Interviewer: A tryptophan sits in a loop of this target, the signal recognition particle 19 kDa protein from a Candidatus Bathyarchaeota archaeon, and a nanobody is docked against it. What are the two chains? The target first: MRRRDEIVLWPAYFDLTKTRSQGRRVPKKLAKANPSVDDIAKALQSLNVPHRIVPDAAYPRIPYERKGMILVKKVMPKNKFIKEVAAKIESSRSISGARKT
And the starting nanobody: QVQLQESGGGLVQAGGSLRLSCAASGRTSSIYLMGWFRQAPGTEREFVAAIIWRGGSTYYADSVKGRFTISIDKAKNTVYLQMNSLKPEDTAVYYCAAVVRTGPDDYYVYWGQGTQVTVSS

The two are predicted to dock like this:
């Protein structure tokens, strides 16, 4: 009855500090060092994509890191979707400005 | 495919307790995680709690830590949410979710129909 059109995105997909075997799914040019679920959520909000955060969930390939996961509506093929999200994270970094404190 | 059936919702006074259940059926061997989300009218569906199926690690939203406990019974393919010290702001429809591994690094999400929890003052 309910559509099952939601998939999981992991922060490691977008992480410059990870190898592809560790879960990075974008070229390093599109990656960000230590991306958070909030960074991904902001990109999804700007793309108008429904999503939900599960904070502190451990990515199975890196079980000692608890960076969370995002449940997201699949709006296009997953690999293309991941690249679109990555591009949005990168473009919004220049606007953010918050880096410490 | 995985089907989810919630139960245990209802009306309770503030300070009271309820236990929600969610039974999973179908291809349940690939379940990675089960959890609970809730949605009050006019709000977005928010995370409540989750448990990793094999390892039993638990995750909670800050708003429910110390009051809610998630647990599983693997023999019944069932997840439970024990809700203690309930507050009016806990009033919502509670949705069960299952995150199912469909490939080496591919996970799909299945949702239940929801069960109403109403906490009166």
């Amino acid at each position: 009855m309910r559509r099952r059109d939601e998939i999981v995105l992991w922060p490691a997909y977008f992480d410059l500090t990870k190898t592809r075997s560790q879960g990075r799914r974008v070229p390093k040019k599109l990656a960000k060092a230590n991306p958070s679920v909030d960074d991904i959520a902001k990109a999804l909000q700007s793309l108008n994509v429904p999503h939900r955060i599960v904070p502190d969930a451990a990515y199975p390939r890196i079980p000692y890191e608890r960076k969370g996961m995002i449940l997201v509506k699949k709006v296009m093929p997953k690999n293309k979707f991941i690249k679109e999200v990555a591009a949005k994270i990168e473009s919004s970094r220049s606007i953010s400005g918050a880096r410490k404190t | 495919q995985v089907q989810l059936q919630e139960s245990g919702g209802g009306l309770v006074q503030a300070g009271g307790s309820l236990r929600l259940s969610c039974a999973a059926s179908g291809r349940t061997s690939s379940i990675y995680l089960m959890g609970w989300f809730r949605q009050a009218p006019g709000t977005e569906r928010e995370f409540v709690a989750a448990i990793i199926w094999r390892g039993g690690s638990t995750y909670y939203a800050d708003s429910v830590k110390g009051r809610f406990t998630i647990s599983i019974d693997k023999a019944k393919n069932t997840v439970y949410l024990q809700m203690n010290s309930l507050k009016p702001e806990d009033t919502a429809v509670y949705y069960c979710a299952a995150v199912v591994r469909t490939g080496p690094d591919d996970y799909y999400v299945y949702w239940g129909q929801g069960t109403q929890v109403t906490v009166s003052s």

Designer: Numbers simply count along each chain, not by an antibody scheme. Everything said here about binding, good or bad, comes from computed structures, and nothing has been measured. That tryptophan is target W10. Near it lie the target's strand residues E6 to V8, its proline P60 and several basic residues, including R25, R61 and R66. The binder's long third loop, CDR3, runs along the strand, while CDR1 and CDR2 cover the loop from P55 to P60.

Interviewer: Start at W10, then. Binder Y32, in CDR1, packs against target W10 and P60, and its side chain hydrogen-bonds to the backbone of target A58. How would Y32Q change the interaction with the target?

Designer: It would weaken it, by a large margin in the predictions. The model no longer settles on a dependable placement for the binder. Glutamine is polar but not aromatic, so it is probably a poor partner for a tryptophan and a proline. The starting design remains the running best.

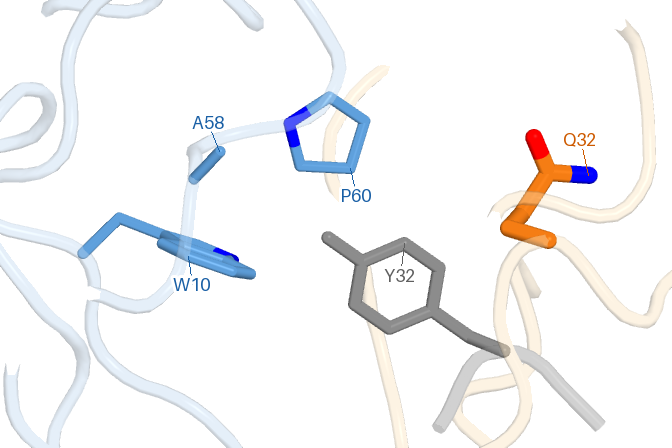
Y32Q near target W10, A58 and P60, with the old side chain in gray, the new one in orange and the target's residues in blue. These views use one predicted model apiece and draw its polar contacts as dashes; the text counts only contacts that most of the models share.

Interviewer: Next, binder D105 in CDR3. It forms a salt bridge with target R25, hydrogen-bonds to target Y59, and packs on Y13, R25, Y59 and R61. Its backbone also bonds to Y13, R25 and K78. Should I expect D105Y to boost binding?

Designer: No, expect a steep decline, according to the model. The predicted pose becomes unreliable, so there are no new contacts worth reading. The likely reason is the loss of a negative charge among basic target residues. The running best is unchanged.

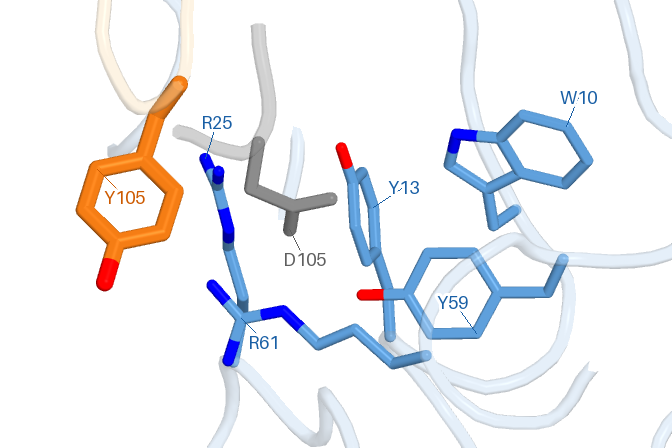
D105Y laid onto the earlier design's pose, near target W10, Y13, R25, Y59 and R61.

Interviewer: Same position, same starting contacts, but a small greasy side chain. Would the binder bind better or worse after D105V?

Designer: Far worse, apparently, in the predictions. Again no trustworthy pose emerges. Valine brings neither charge nor polarity to a spot lined with arginines and a lysine, which probably explains the drop. This replacement is dropped too.

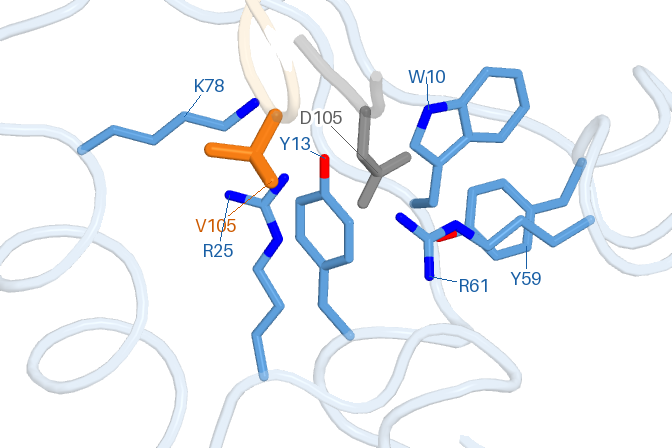
D105V laid onto the earlier design's pose, near target W10, Y13, R25, Y59, R61 and K78.

Interviewer: Back to binder Y32, with its packing on target W10 and P60 and its bond to the A58 backbone. How would Y32L change the interaction with the target?

Designer: It would weaken it, though the predicted loss is less severe than in the glutamine round. Leucine still packs on W10 and P60, but the hydrogen bond to A58 is gone. Leucine has no polar group to make that bond, which is a plausible reason for the loss. Y32 stays.

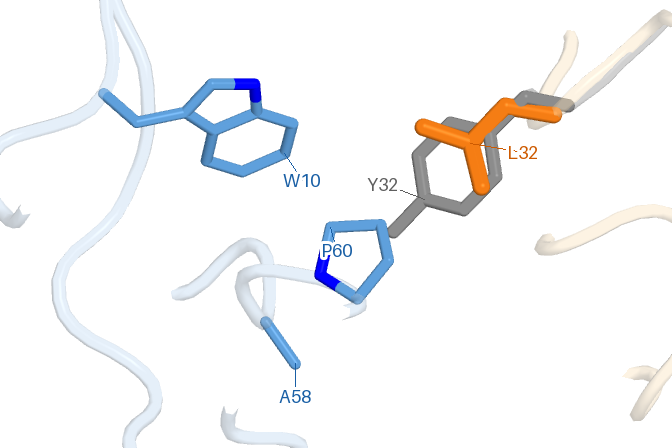
Y32L near target W10, A58 and P60.

Interviewer: Over in CDR2, binder Y59 packs on target D56, A57 and R66, and its side chain bonds to the A58 backbone. Should I expect Y59L to boost binding?

Designer: Yes, a boost is likely, says the model. Yet the contacts don't explain it: leucine keeps only the packing on D56 and A57, and loses both R66 and the bond to A58. Y59L is carried forward into the running best.

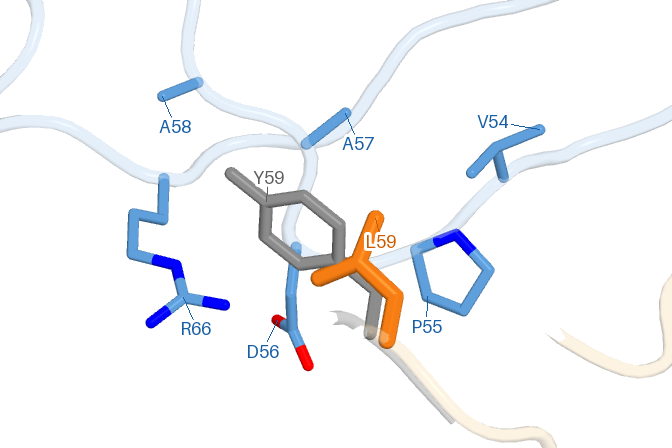
Y59L near target V54, P55, D56, A57, A58 and R66.

Interviewer: With Y59L in place, binder D105 still has its salt bridge to target R25, its side-chain bonds to Y13 and Y59, and packing on Y13, Y59 and R61. Its backbone bonds to Y13 and K78. Would the binder bind better or worse after D105H?

Designer: Much worse, in the predictions. The model cannot place the complex with any confidence. Histidine can hydrogen-bond, but it lacks aspartate's negative charge, probably the feature that matters beside these arginines. The running best keeps D105.

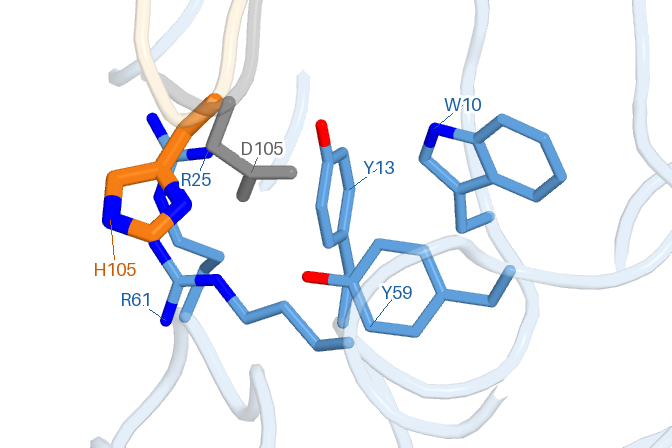
D105H laid onto the earlier design's pose, near target W10, Y13, R25, Y59 and R61.

Interviewer: Now binder Y108 in CDR3, which packs on target I7 and hydrogen-bonds to K74. How would Y108D change the interaction with the target?

Designer: It would strengthen it, by prediction. Oddly, the aspartate itself makes only slight contact with target E6 and I7. Elsewhere, binder Y107 gains packing on target P60, while the D105 backbone loses its bond to K78. Those shifts don't clearly account for the gain. Y108D joins Y59L in the running best.

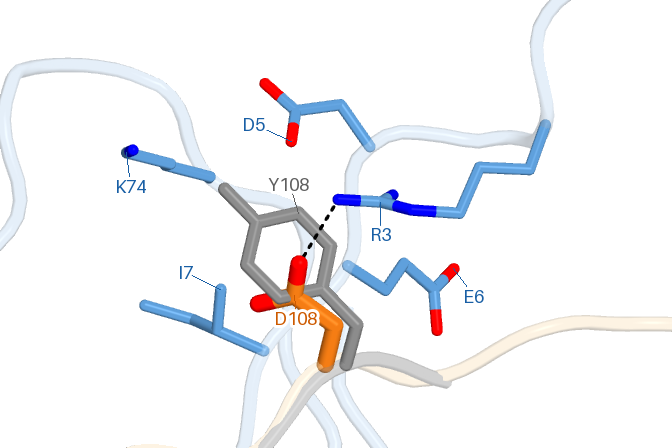
Y108D near target R3, D5, E6, I7 and K74.

Interviewer: Its neighbour, binder Y107, pairs backbone to backbone with target V8 and packs on V8, W10 and P60. Should I expect Y107M to boost binding?

Designer: No, expect a decline in predicted binding. Methionine packs on V8 alone, and the backbone pairing disappears. The D105 backbone swaps its bond to target R25 for one to W10, and D105 gains a salt bridge with R61, but that doesn't rescue the design. Losing the strand pairing and the cover over W10 is the likely cause. Y107 is kept.

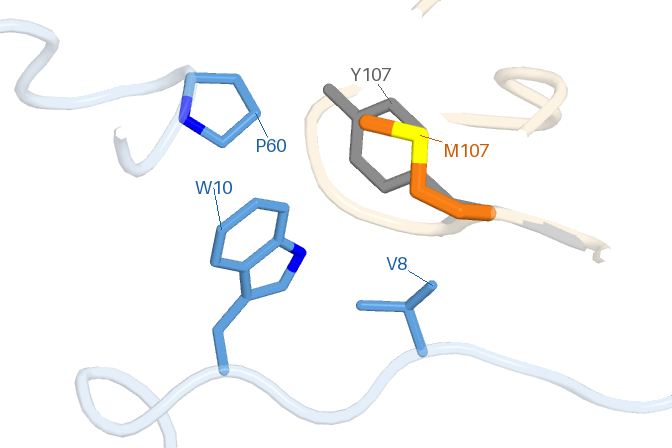
Y107M near target V8, W10 and P60.

Interviewer: Binder I52, in CDR2, has no steady contact with the target. Would the binder bind better or worse after I52E?

Designer: Better, the model suggests. The glutamate forms a salt bridge with target R66. Binder S57 also gains a hydrogen bond to R66, and D105 gains a salt bridge with R61. A polar side chain probably suits a place beside an arginine better than a greasy one does. The running best now carries Y59L, Y108D and I52E.

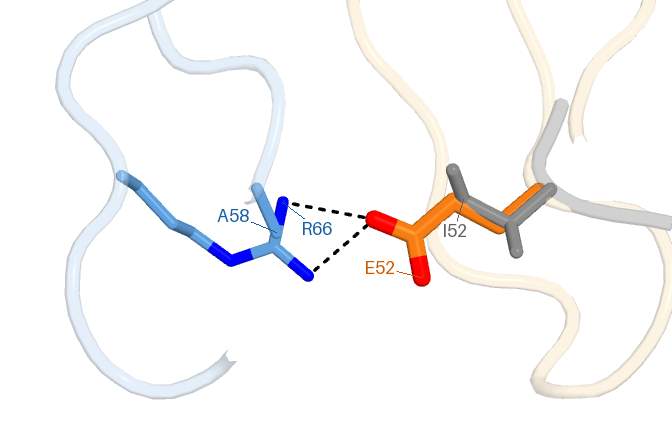
I52E near target A58 and R66.

Interviewer: Binder Y110, late in CDR3, has no steady target contact in this version. How would Y110A change the interaction with the target?

Designer: It likely wouldn't change it, going by the predictions. Alanine makes no steady contact either, although binder V99 newly packs on target V8 and M69. A side chain that isn't engaged probably has little to lose. The running best stands.

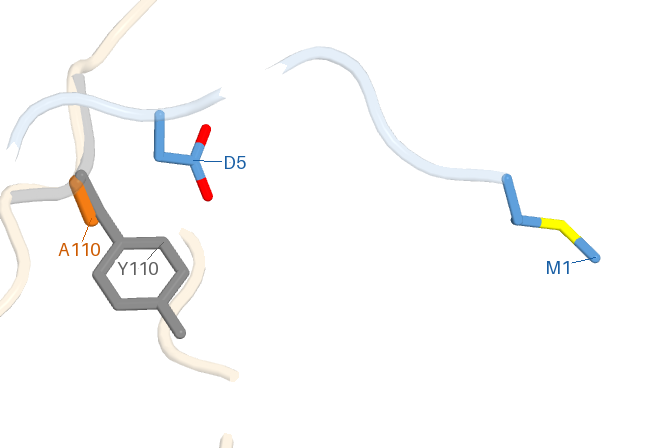
Y110A near target M1 and D5.

Interviewer: Return to binder E52 and its salt bridge with target R66. Should I expect E52Q to boost binding?

Designer: No, expect no change in predicted strength. Glutamine merely grazes target A58, and D105 loses its salt bridge with R25 in this model. Since the outcome holds, the full charge at 52 doesn't seem essential, and polarity may be enough. E52 stays in the running best.

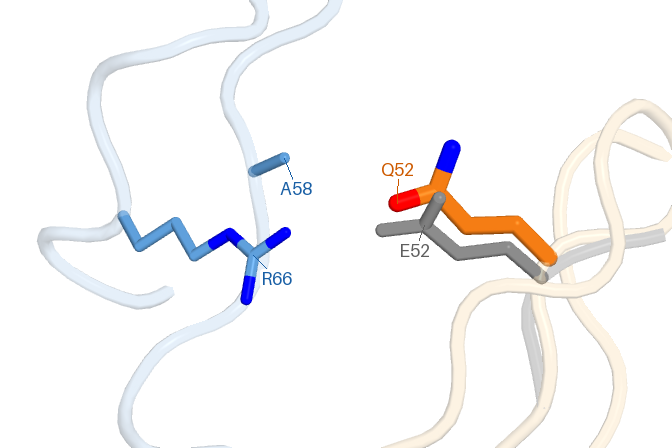
E52Q near target A58 and R66.

Interviewer: Binder V100, early in CDR3, has no steady contact with the target. Would the binder bind better or worse after V100I?

Designer: Neither, it should be similar, as modelled. Isoleucine doesn't reach the target either, and the one noted shift is that binder F37 loses its packing on target V54. Swapping one greasy side chain for a slightly larger one away from the target probably matters little. It is not carried forward.

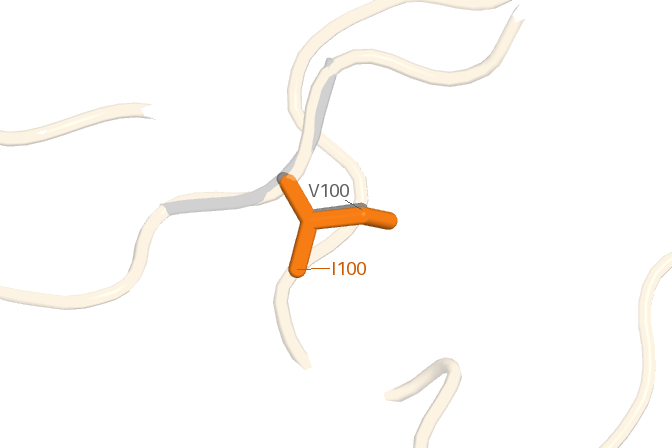
V100I, with no target residue close enough to be drawn.

Interviewer: Binder D106, in CDR3, forms salt bridges with target R25 and K78. How would D106E change the interaction with the target?

Designer: It likely wouldn't change it, in the computed comparison. Glutamate keeps both salt bridges, presumably because it carries the same charge. Binder Y32 loses its packing on W10 and D105 its salt bridge with R61, without a clear cost. The running best keeps D106.

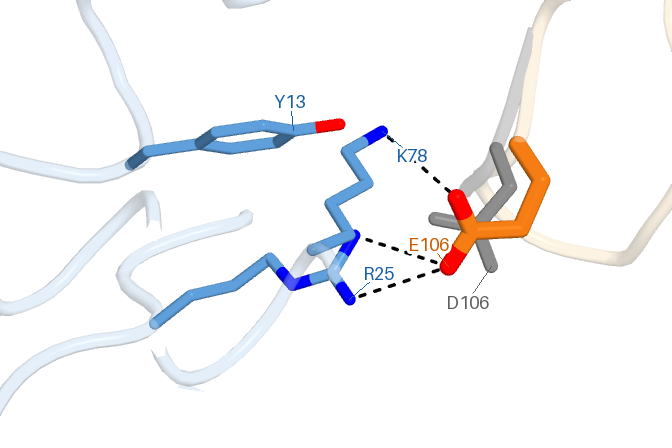
D106E near target Y13, R25 and K78.

Interviewer: Binder V109, in CDR3, pairs backbone to backbone with target E6 and packs on E6, I7 and L71. Should I expect V109I to boost binding?

Designer: No, expect a decline, the predictions say. Isoleucine packs on the same three residues, but the backbone pairing with E6 is lost. Around it, F37 loses V54, and D105 drops its salt bridge with R61 and trades a backbone bond to R25 for one to K78, while bonding to Y13. The extra bulk may disturb the strand pairing. V109 stays.

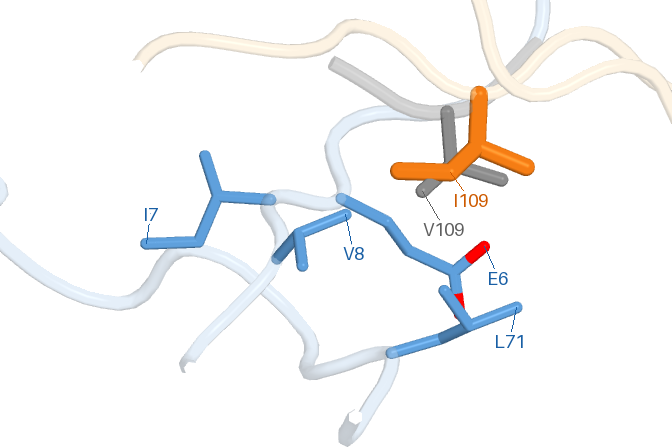
V109I near target E6, I7, V8 and L71.

Interviewer: Binder P104, just before D105, only brushes target R61. Would the binder bind better or worse after P104Q?

Designer: Neither, it should be similar, by prediction. Glutamine packs on R61, but D105 loses its packing on Y13 and its salt bridges with R25 and R61. Those losses look as though they should hurt, and the contacts don't say why they don't. The running best is unchanged.

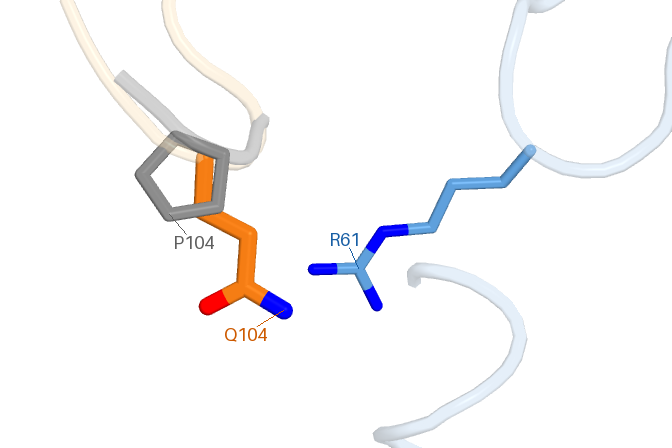
P104Q near target R61.

Interviewer: Binder Y107 again, with its backbone pairing to target V8 and its packing on V8, W10 and P60. How would Y107L change the interaction with the target?

Designer: It likely wouldn't change it, the model indicates. Leucine keeps the pairing with V8 and the packing on V8 and W10, losing only P60. The D105 backbone shifts its bond from R25 to W10, and binder R45 moves away from the like charge of R52. A greasy side chain that still covers W10 seems sufficient. Y107 remains.

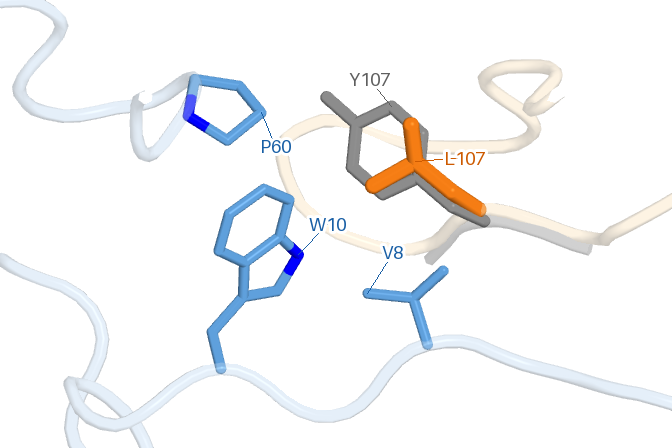
Y107L near target V8, W10 and P60.

Interviewer: Where does that leave the design?

Designer: The overall best carries Y59L, Y108D and I52E, and is predicted to bind far better than the start. Its sequence: QVQLQESGGGLVQAGGSLRLSCAASGRTSSIYLMGWFRQAPGTEREFVAAIEWRGGSTLYADSVKGRFTISIDKAKNTVYLQMNSLKPEDTAVYYCAAVVRTGPDDYDVYWGQGTQVTVSS

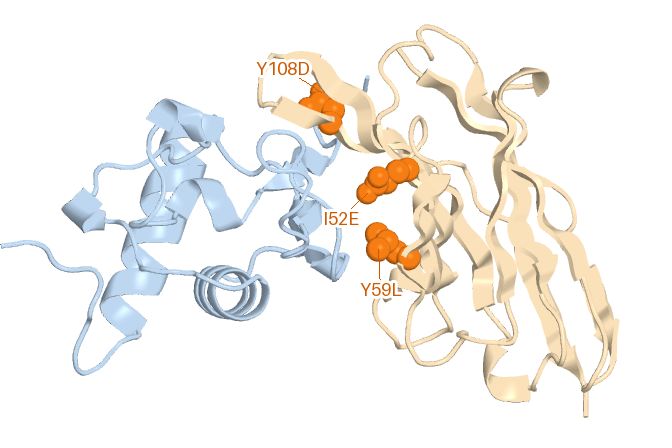
The whole final complex, with the target in pale blue, the binder in pale orange and the side chains that differ from the start as orange spheres.

Interviewer: So what does this target want from a binder?

Designer: The predictions favor a tyrosine at binder 32, aromatic against target W10 and P60 and able to bond to the A58 backbone. They favor aspartate at 105, among R25, R61 and K78; tyrosine, valine and histidine all fare far worse there. Its individual salt bridges come and go between models, though, so no single one should be trusted too far. At 106, either acid serves.

Along the target strand, keep the backbone pairing: tyrosine or leucine at 107, but not methionine, and valine rather than the bulkier isoleucine at 109. In CDR2, leucine is favored over tyrosine at 59, and a polar residue over isoleucine at 52, near R66. Aspartate beats tyrosine at 108, for reasons the contacts leave open. Positions 100, 104 and 110 tolerate the replacements tried. Above all, avoid giving up the acid at 105 or putting a polar, non-aromatic side chain against W10.